A tryptophan on one of the target's helices marks this site, with a methionine, a glycine-glycine-serine stretch and several charged side chains nearby. The target is an HTH cro/C1-type domain-containing protein from Noviherbaspirillum, possibly a single domain of it, and the binder is a 92-residue helical minibinder. All structures here are computed, so read every effect on binding as a prediction.

Target: MTEVATFPNYDPNNLLNALIAHLGLSSDGALSRRLKIARDVLGAIRAGRIQVGGSMLLWIQEATGISVEELRRLMGDRRARYRLSVPVLIPRGAATN

Starting binder: DEDEEIAEEIDDKIEELYKRLLKKIRKKEKESDAKKTYEAFEYLFQIFNKIAKAKSSPYFKYLARQMKSVRKLFKRKFKKFIKNKKKKKKKQ

Co-folded model of the target and the binder:
């Protein structure tokens, strides 16, 4: 029987740490300068105060050449954290009602 | 929050539109087809901006800044495609 062949639970620290290692960098400060992403934004991402979505992944793809598909694999399922308070998969139309 | 969900859905949808634009550029599709994809992005960007202004939270300020940066990427890719089309036409 197939396991759920999905990304692991959402953890953008896996993404940021992998980027630091892949690019041969030493710190979040170096990553901030390399990607032109403010240090306080990286900190908020690590703390879970903001979510990494498509626009940020595109930005990183353009800066590094790493595909959004691979970046999402490293980051995990972004929607897992949102869905903790909505345990059932509700059609978006029903959720907006 | 319904508006927050809509804004995040737009954020993810622009990824799809960007991939679609790049595919059309690689396949050298008609200028009008690439323009339709670019216009869909601009439409979604305008809806997103209305939501971001209404919410005014630190999270939406972050998303708005990211969306503006991505908008510049879209414009650059599309304008480069149009420029290359004109250059190719003149060579013929």
């Amino acid at each position: 029987m197939t396991e759920v062949a999905t990304f692991p639970n959402y953890d953008p620290n896996n993404l940021l740490n992998a980027l630091i290692a892949h690019l041969g960098l030493s710190s979040d400060g170096a990553l901030s300068r390399r990607l032109k992403i403010a240090r306080d934004v990286l900190g908020a991402i690590r703390a879970g105060r903001i979510q990494v979505g498509g626009s940020m992944l595109l930005w990183i793809q353009e800066a590094t050449g790493i595909s959004v598909e691979e970046l999402r694999r490293l980051m995990g399922d972004r929607r897992a954290r949102y869905r903790l308070s909505v345990p059932v998969l509700i059609p978006r139309g029903a959720a907006t009602n | 929050d319904e508006d927050e969900e809509i804004a995040e859905e737009i954020d993810d949808k622009i990824e799809e539109l960007y991939k679609r634009l790049l595919k059309k550029i690689r396949k050298k599709e008609k200028e009008s087809d690439a323009k339709k994809t670019y216009e869909a992005f601009e439409y979604l960007f305008q809806i997103f901006n209305k939501i971001a202004k209404a919410k005014s939270s630190p999270y939406f300020k972050y998303l708005a800044r990211q969306m503006k940066s991505v908008r510049k990427l879209f414009k650059r890719k599309f304008k480069k495609f149009i420029k290359n089309k004109k250059k190719k036409k003149k060579k013929q």

## Mutant 1: E2->Q and K19->F

In binder helix 1, E2 has no steady target contact, while K19 forms a salt bridge with target E69. In our computational screen, the pair leaves predicted binding about unchanged. The pose shifts and F19 rests against target V68, perhaps trading the salt bridge for comparable nonpolar contact. Neither swap is kept.

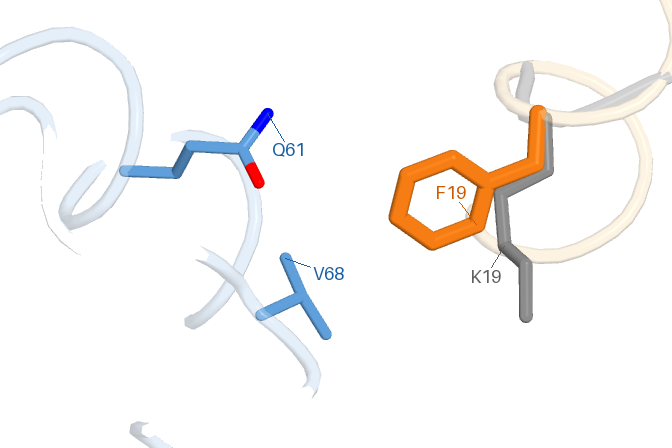
K19->F near target Q61 and V68, with the old side chain gray, the new one orange and target residues blue. Only one of the repeated predictions is pictured each time, with dashes for its possible hydrogen bonds; the description keeps to bonds found in a majority of the models.

## Mutant 2: E2->I

This swap puts a nonpolar side chain at the non-contacting E2. It may leave the binder about equally potent, by prediction, and is not kept. I2 also stays off the target, though binder Q66 gains a hydrogen bond to the backbone of target S55.

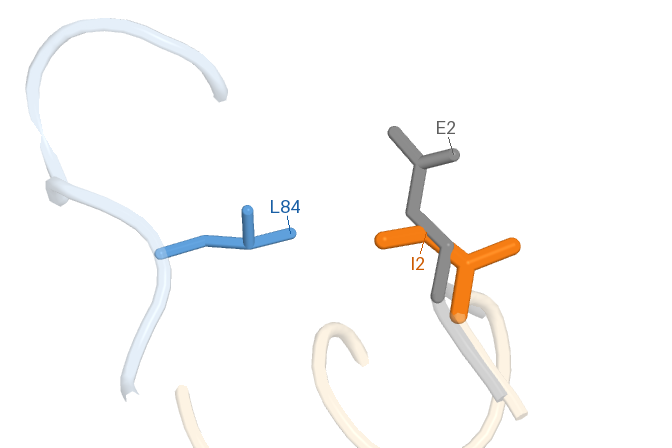
E2->I, shown with target L84.

## Mutant 3: S69->M and V70->Q

In binder helix 3, S69 lies against target W59 and V70 against target S55. Built from the starting design, this mutant is predicted to be the far weaker binder, and no reliable pose emerges. Longer side chains may crowd this face, but either swap could be responsible.

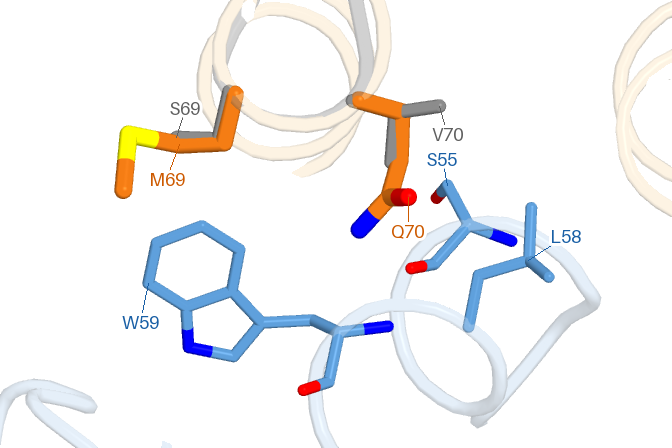
S69->M and V70->Q laid onto the earlier pose, with target S55, L58 and W59.

## Mutant 4: D11->H and Q66->W

Binder D11 sits against target G53 and S55, hydrogen bonding to the backbone of G54 and S55 and to the serine's side chain. Binder Q66 touches target M56. The pair is predicted to weaken binding greatly, and the binder cannot be placed with confidence. Histidine may disrupt the hydrogen bonds, tryptophan may be too bulky, or both.

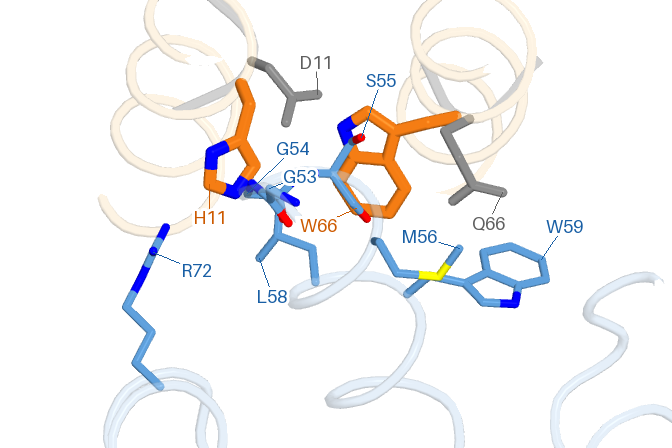
D11->H and Q66->W laid onto the earlier pose, with target G53 to M56, L58, W59 and R72.

## Mutant 5: E2->D

Shortening the non-contacting E2 preserves its charge. The modelled binder is about as potent as before, so the starting design stands. D2 makes no lasting contact either, which probably explains the indifference.

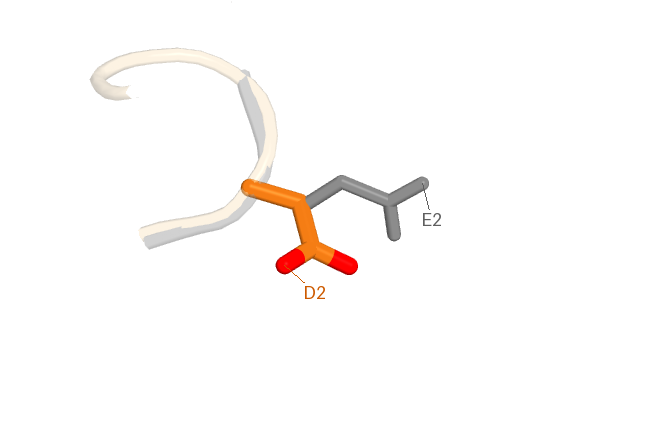
E2->D, with no target residue close enough to draw.

## Mutant 6: D12->E and Q66->M

Binder D12 forms salt bridges with target R72 and R78 and a hydrogen bond to the G54 backbone, while binder Q66 rests on target M56. This mutant is the stronger binder in prediction and becomes the best design so far.

E12 retains only the R72 bridge, M66 spreads across target S55, M56 and W59, and binder I6 picks up target L89. Flexible, nonpolar methionine plausibly suits this largely hydrophobic patch, although the swaps are not tested separately.

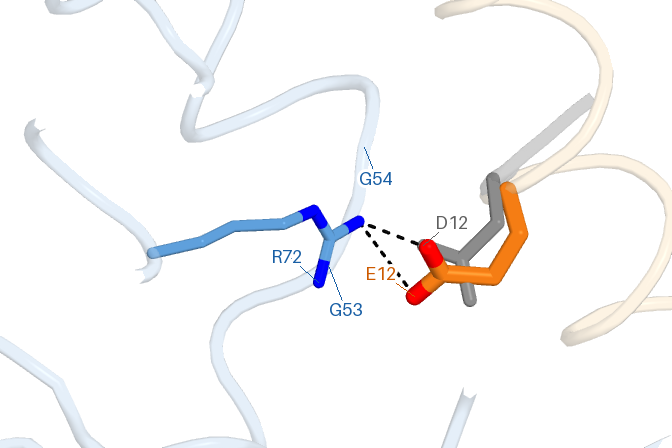
D12->E, with target G53, G54 and R72.

## Mutant 7: E8->K

E8, in binder helix 1, now only grazes target Q51. Reversing its charge is predicted to weaken binding, and the swap is set aside. K8 holds no steady contact, and binder I6 and Y43 lose target L89 and P91. Those indirect losses may contribute.

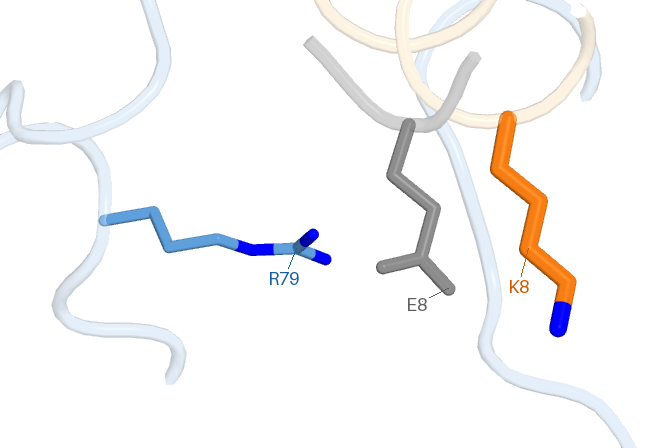
E8->K, shown with target R79.

## Mutant 8: I14->L

Binder I14, in helix 1, leans on target S55. Its isomer leucine may leave predicted potency about the same, and is not adopted. In a shifted pose, L14 just brushes target L58. Binder D11 and E15 gain packing on target G54, and E15 on L58, possibly offsetting the contacts that I6 and Y43 again lose.

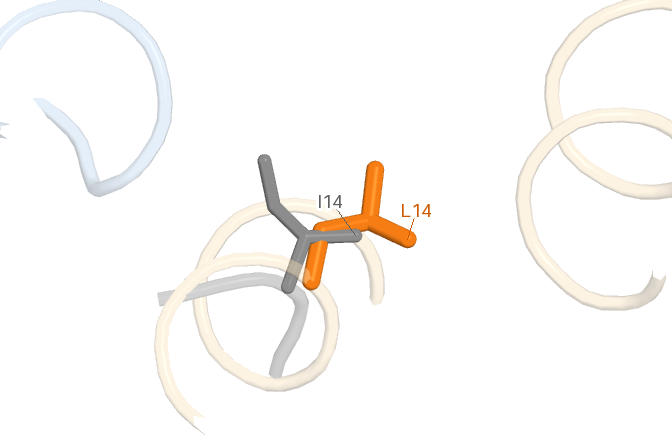
I14->L, with no target residue near enough to show.

## Mutant 9: E5->R

E5, early in binder helix 1, has no regular partner on the target. The mutant is predicted to be neither clearly stronger nor weaker, so E5 stays. R5 finds no partner either. Binder I6 loses target L89, which suggests that this contact matters little by itself.

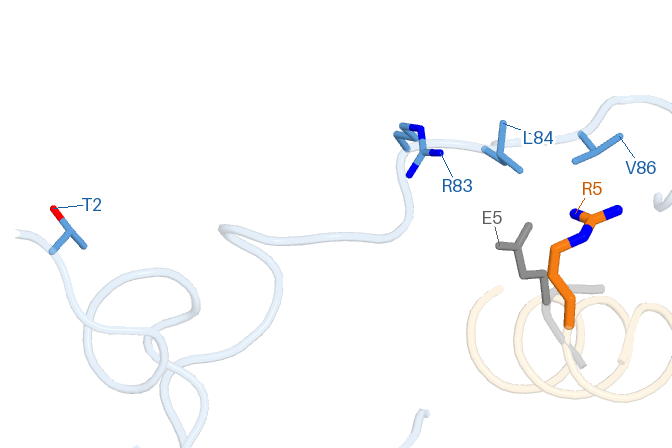
E5->R, with target T2, R83, L84 and V86.

## Mutant 10: D11->S

This swap changes only D11, the binder's hydrogen-bond partner for target G54 and S55. Our screen predicts much weaker binding, with no dependable pose. A carboxylate is well suited to accepting hydrogen bonds from backbone amides at the start of a helix. Serine is shorter and neutral, and like the histidine of mutant 4, it probably cannot reproduce that arrangement.

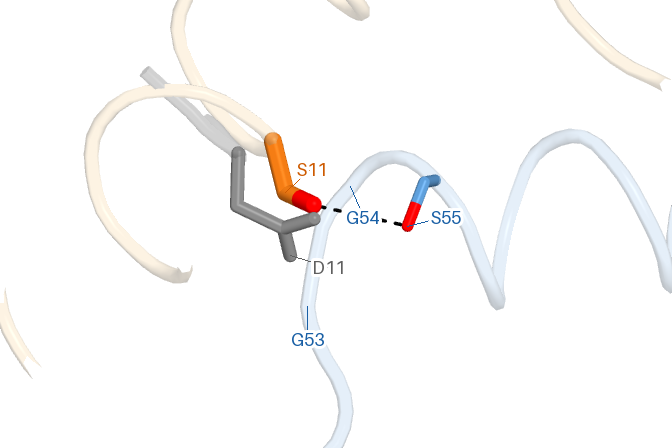
D11->S, with target G53, G54 and S55.

## Mutant 11: P58->E

P58, in binder helix 3, makes no sustained target contact. Glutamate here may render the binder more potent, according to the prediction, and it is carried forward. E58 forms a salt bridge with target R49 and lies against I50. It likely helps by offering both a charge and a short nonpolar stem to this target loop.

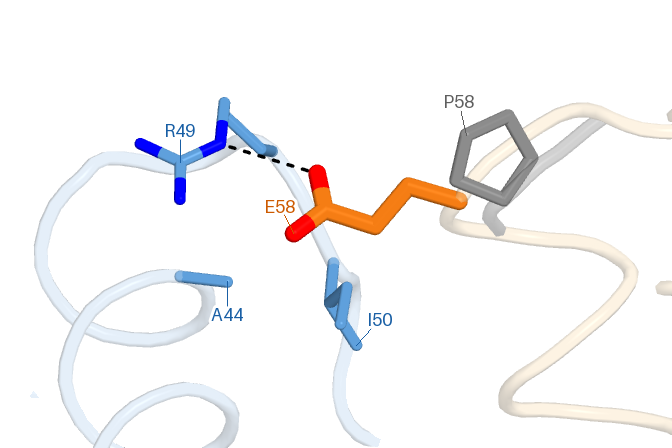
P58->E, with target A44, R49 and I50.

## Mutant 12: E8->K

The swap from mutant 7 returns in a binder carrying E58, where E8 still only skims target Q51. This time the mutant is the stronger predicted binder and becomes the best design so far. K8 skims Q51 too, the pose shifts, and binder Y59 leaves target I50. The contacts do not explain the gain, and the swap's effect appears to depend on its background.

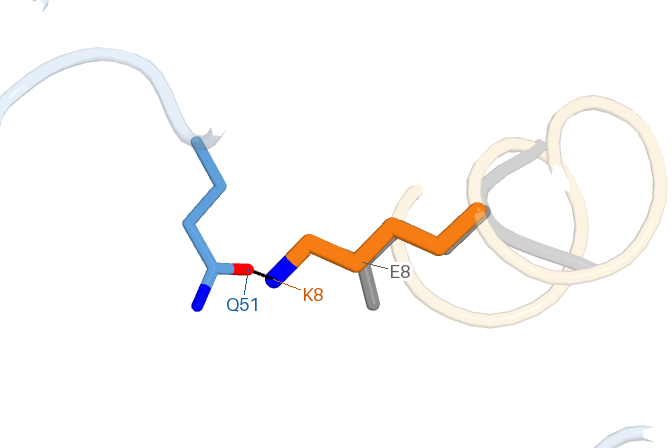
E8->K, shown with target Q51.

## Mutant 13: S69->D

Binder S69 sits against target W59. Aspartate here is predicted to weaken binding. D69 still touches the tryptophan, and binder Y59 regains target I50. The likely cost is holding a negative charge, which prefers water, against an aromatic ring.

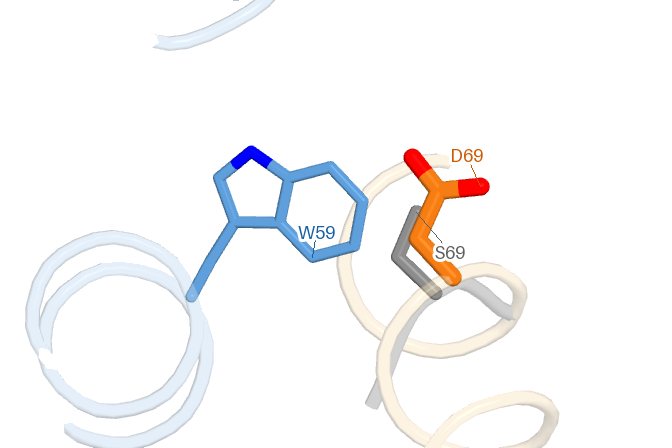
S69->D beside target W59.

## Mutant 14: Y62->N

Y62, in binder helix 3, covers target V41, I50 and M56. Asparagine may make the binder far less potent, as modelled. N62 still reaches V41 and I50 but not M56, the pose shifts, and binder E12 loses its bridge to target R72. A small polar amide probably cannot replace a broad ring on this nonpolar patch.

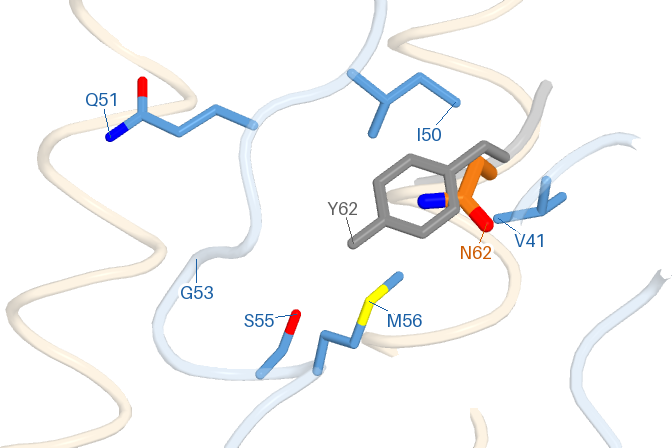
Y62->N, with target V41, I50, Q51, G53, S55 and M56.

## Mutant 15: L63->D

Binder L63, in helix 3, has only marginal contact with target S55. Against the best design so far, this mutant is predicted to be much the weaker binder.

D63 hydrogen bonds to target S55, and the pose moves. Binder Y62 gains a hydrogen bond to target D40 but loses M56, while binder E58 trades packing on target I50 for R49 and binder Y59 returns to I50. The new polar contacts seem not to repay the disturbed packing and a possibly buried charge.

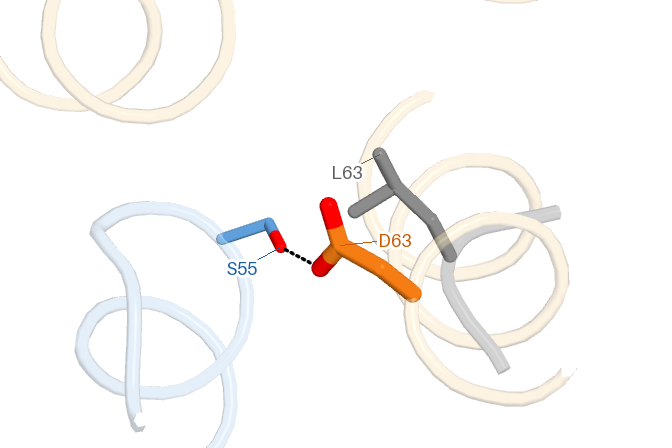
L63->D beside target S55.

## Mutant 16: S69->Y

This swap puts a ring where binder S69 meets target W59. In our screen it weakens predicted binding sharply. Y69 touches the tryptophan, but the pose shifts. Together with the methionine and aspartate mutants, this suggests a spot suited to a small, neutral side chain.

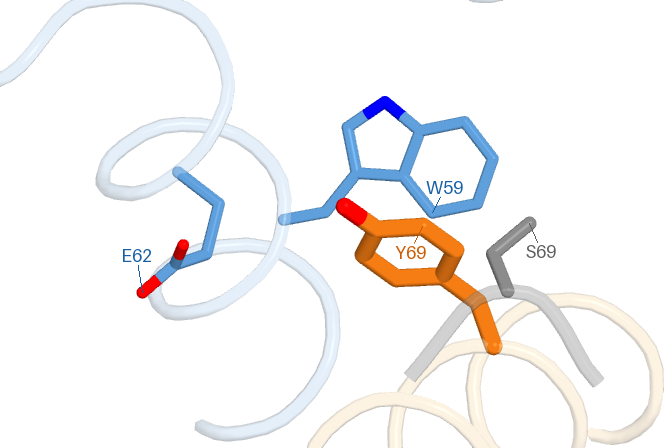
S69->Y, with target W59 and E62.

## Mutant 17: E58->Q

Binder E58 pairs with target R49 and rests on I50. Its neutral counterpart is expected to leave the binder far less potent. Q58 holds neither contact, and the pose changes. Because the side chains are nearly the same shape, the charge is probably what secures this position.

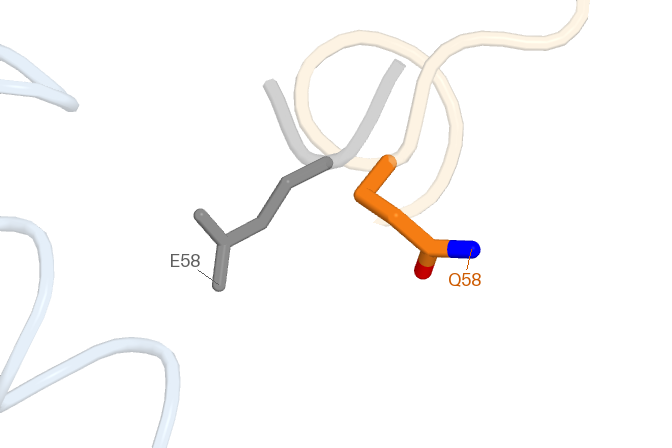
E58->Q, with no target residue within drawing range.

## Mutant 18: E2->T and L73->R

Binder E2 is off the target, while L73, in helix 3, lies against target W59 and E62. The mutant is the far weaker binder in prediction.

T2 stays clear of the target. R73 forms a salt bridge with target E62 and a hydrogen bond to the L58 backbone, but leaves W59. The pose shifts, and binder E58 loses target R49 and I50. Since position 2 tolerates other swaps, R73 is the likelier cause, though it is not tested alone.

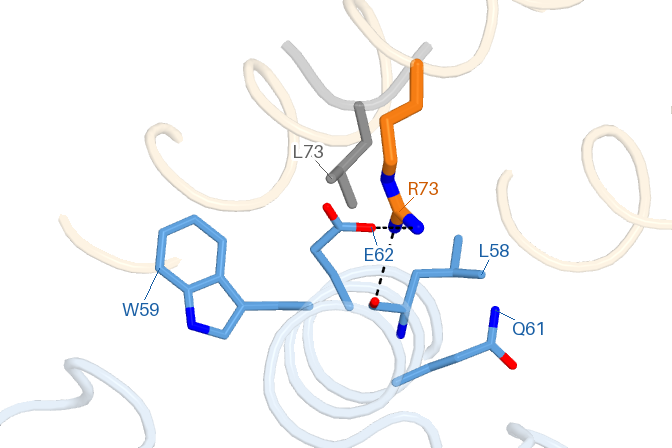
L73->R, with target L58, W59, Q61 and E62.

## Mutant 19: D1->S and I47->L

Neither D1, at the binder's tip, nor I47, in helix 2, steadily touches the target. The pair is predicted to leave binding about unchanged and is not kept. The pose shifts, but both new residues remain outside the interface.

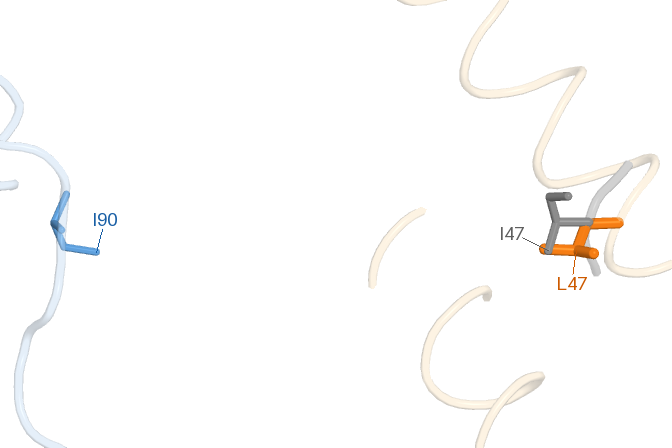
I47->L, shown with target I90.

## What the predictions favor

The best design overall is mutant 12, which carries E8->K, D12->E, P58->E and Q66->M. It has a confidently modelled interface and is predicted to bind far better than the start.

Final binder: DEDEEIAKEIDEKIEELYKRLLKKIRKKEKESDAKKTYEAFEYLFQIFNKIAKAKSSEYFKYLARMMKSVRKLFKRKFKKFIKNKKKKKKKQ

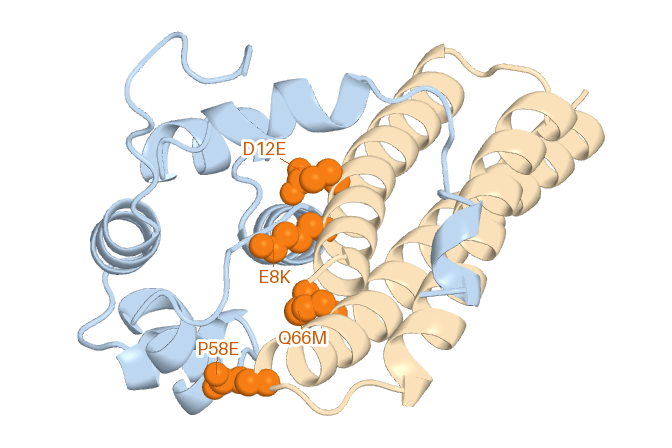
The final complex, with the target pale blue, the binder pale orange and the changed side chains as orange spheres.

The predictions favor aspartate at binder position 11 for target G54 and S55, and glutamate at 58 for target R49 and I50. Along helix 3, they favor a broad ring at 62 over target V41, I50 and M56, and leucine over aspartate at 63. Around target W59, the preferred set is a small neutral residue at 69 and nonpolar side chains at 66, 70 and 73, though the evidence for those last three comes from paired swaps.

Complementary charges surround this core in the model. Binder E9 meets target R83, binder E12 and E15 meet target R72, and binder R76 and K77 meet target E62. Binder positions 2, 5, 14 and 19 look more tolerant, and lysine at 8 helps only in the later background.

The changes to avoid are removing the carboxylate at 11 or 58, shrinking the ring at 62, and adding bulk or negative charge at 69. A new hydrogen bond or salt bridge is also a poor bargain in these predictions when it comes at the expense of nonpolar packing.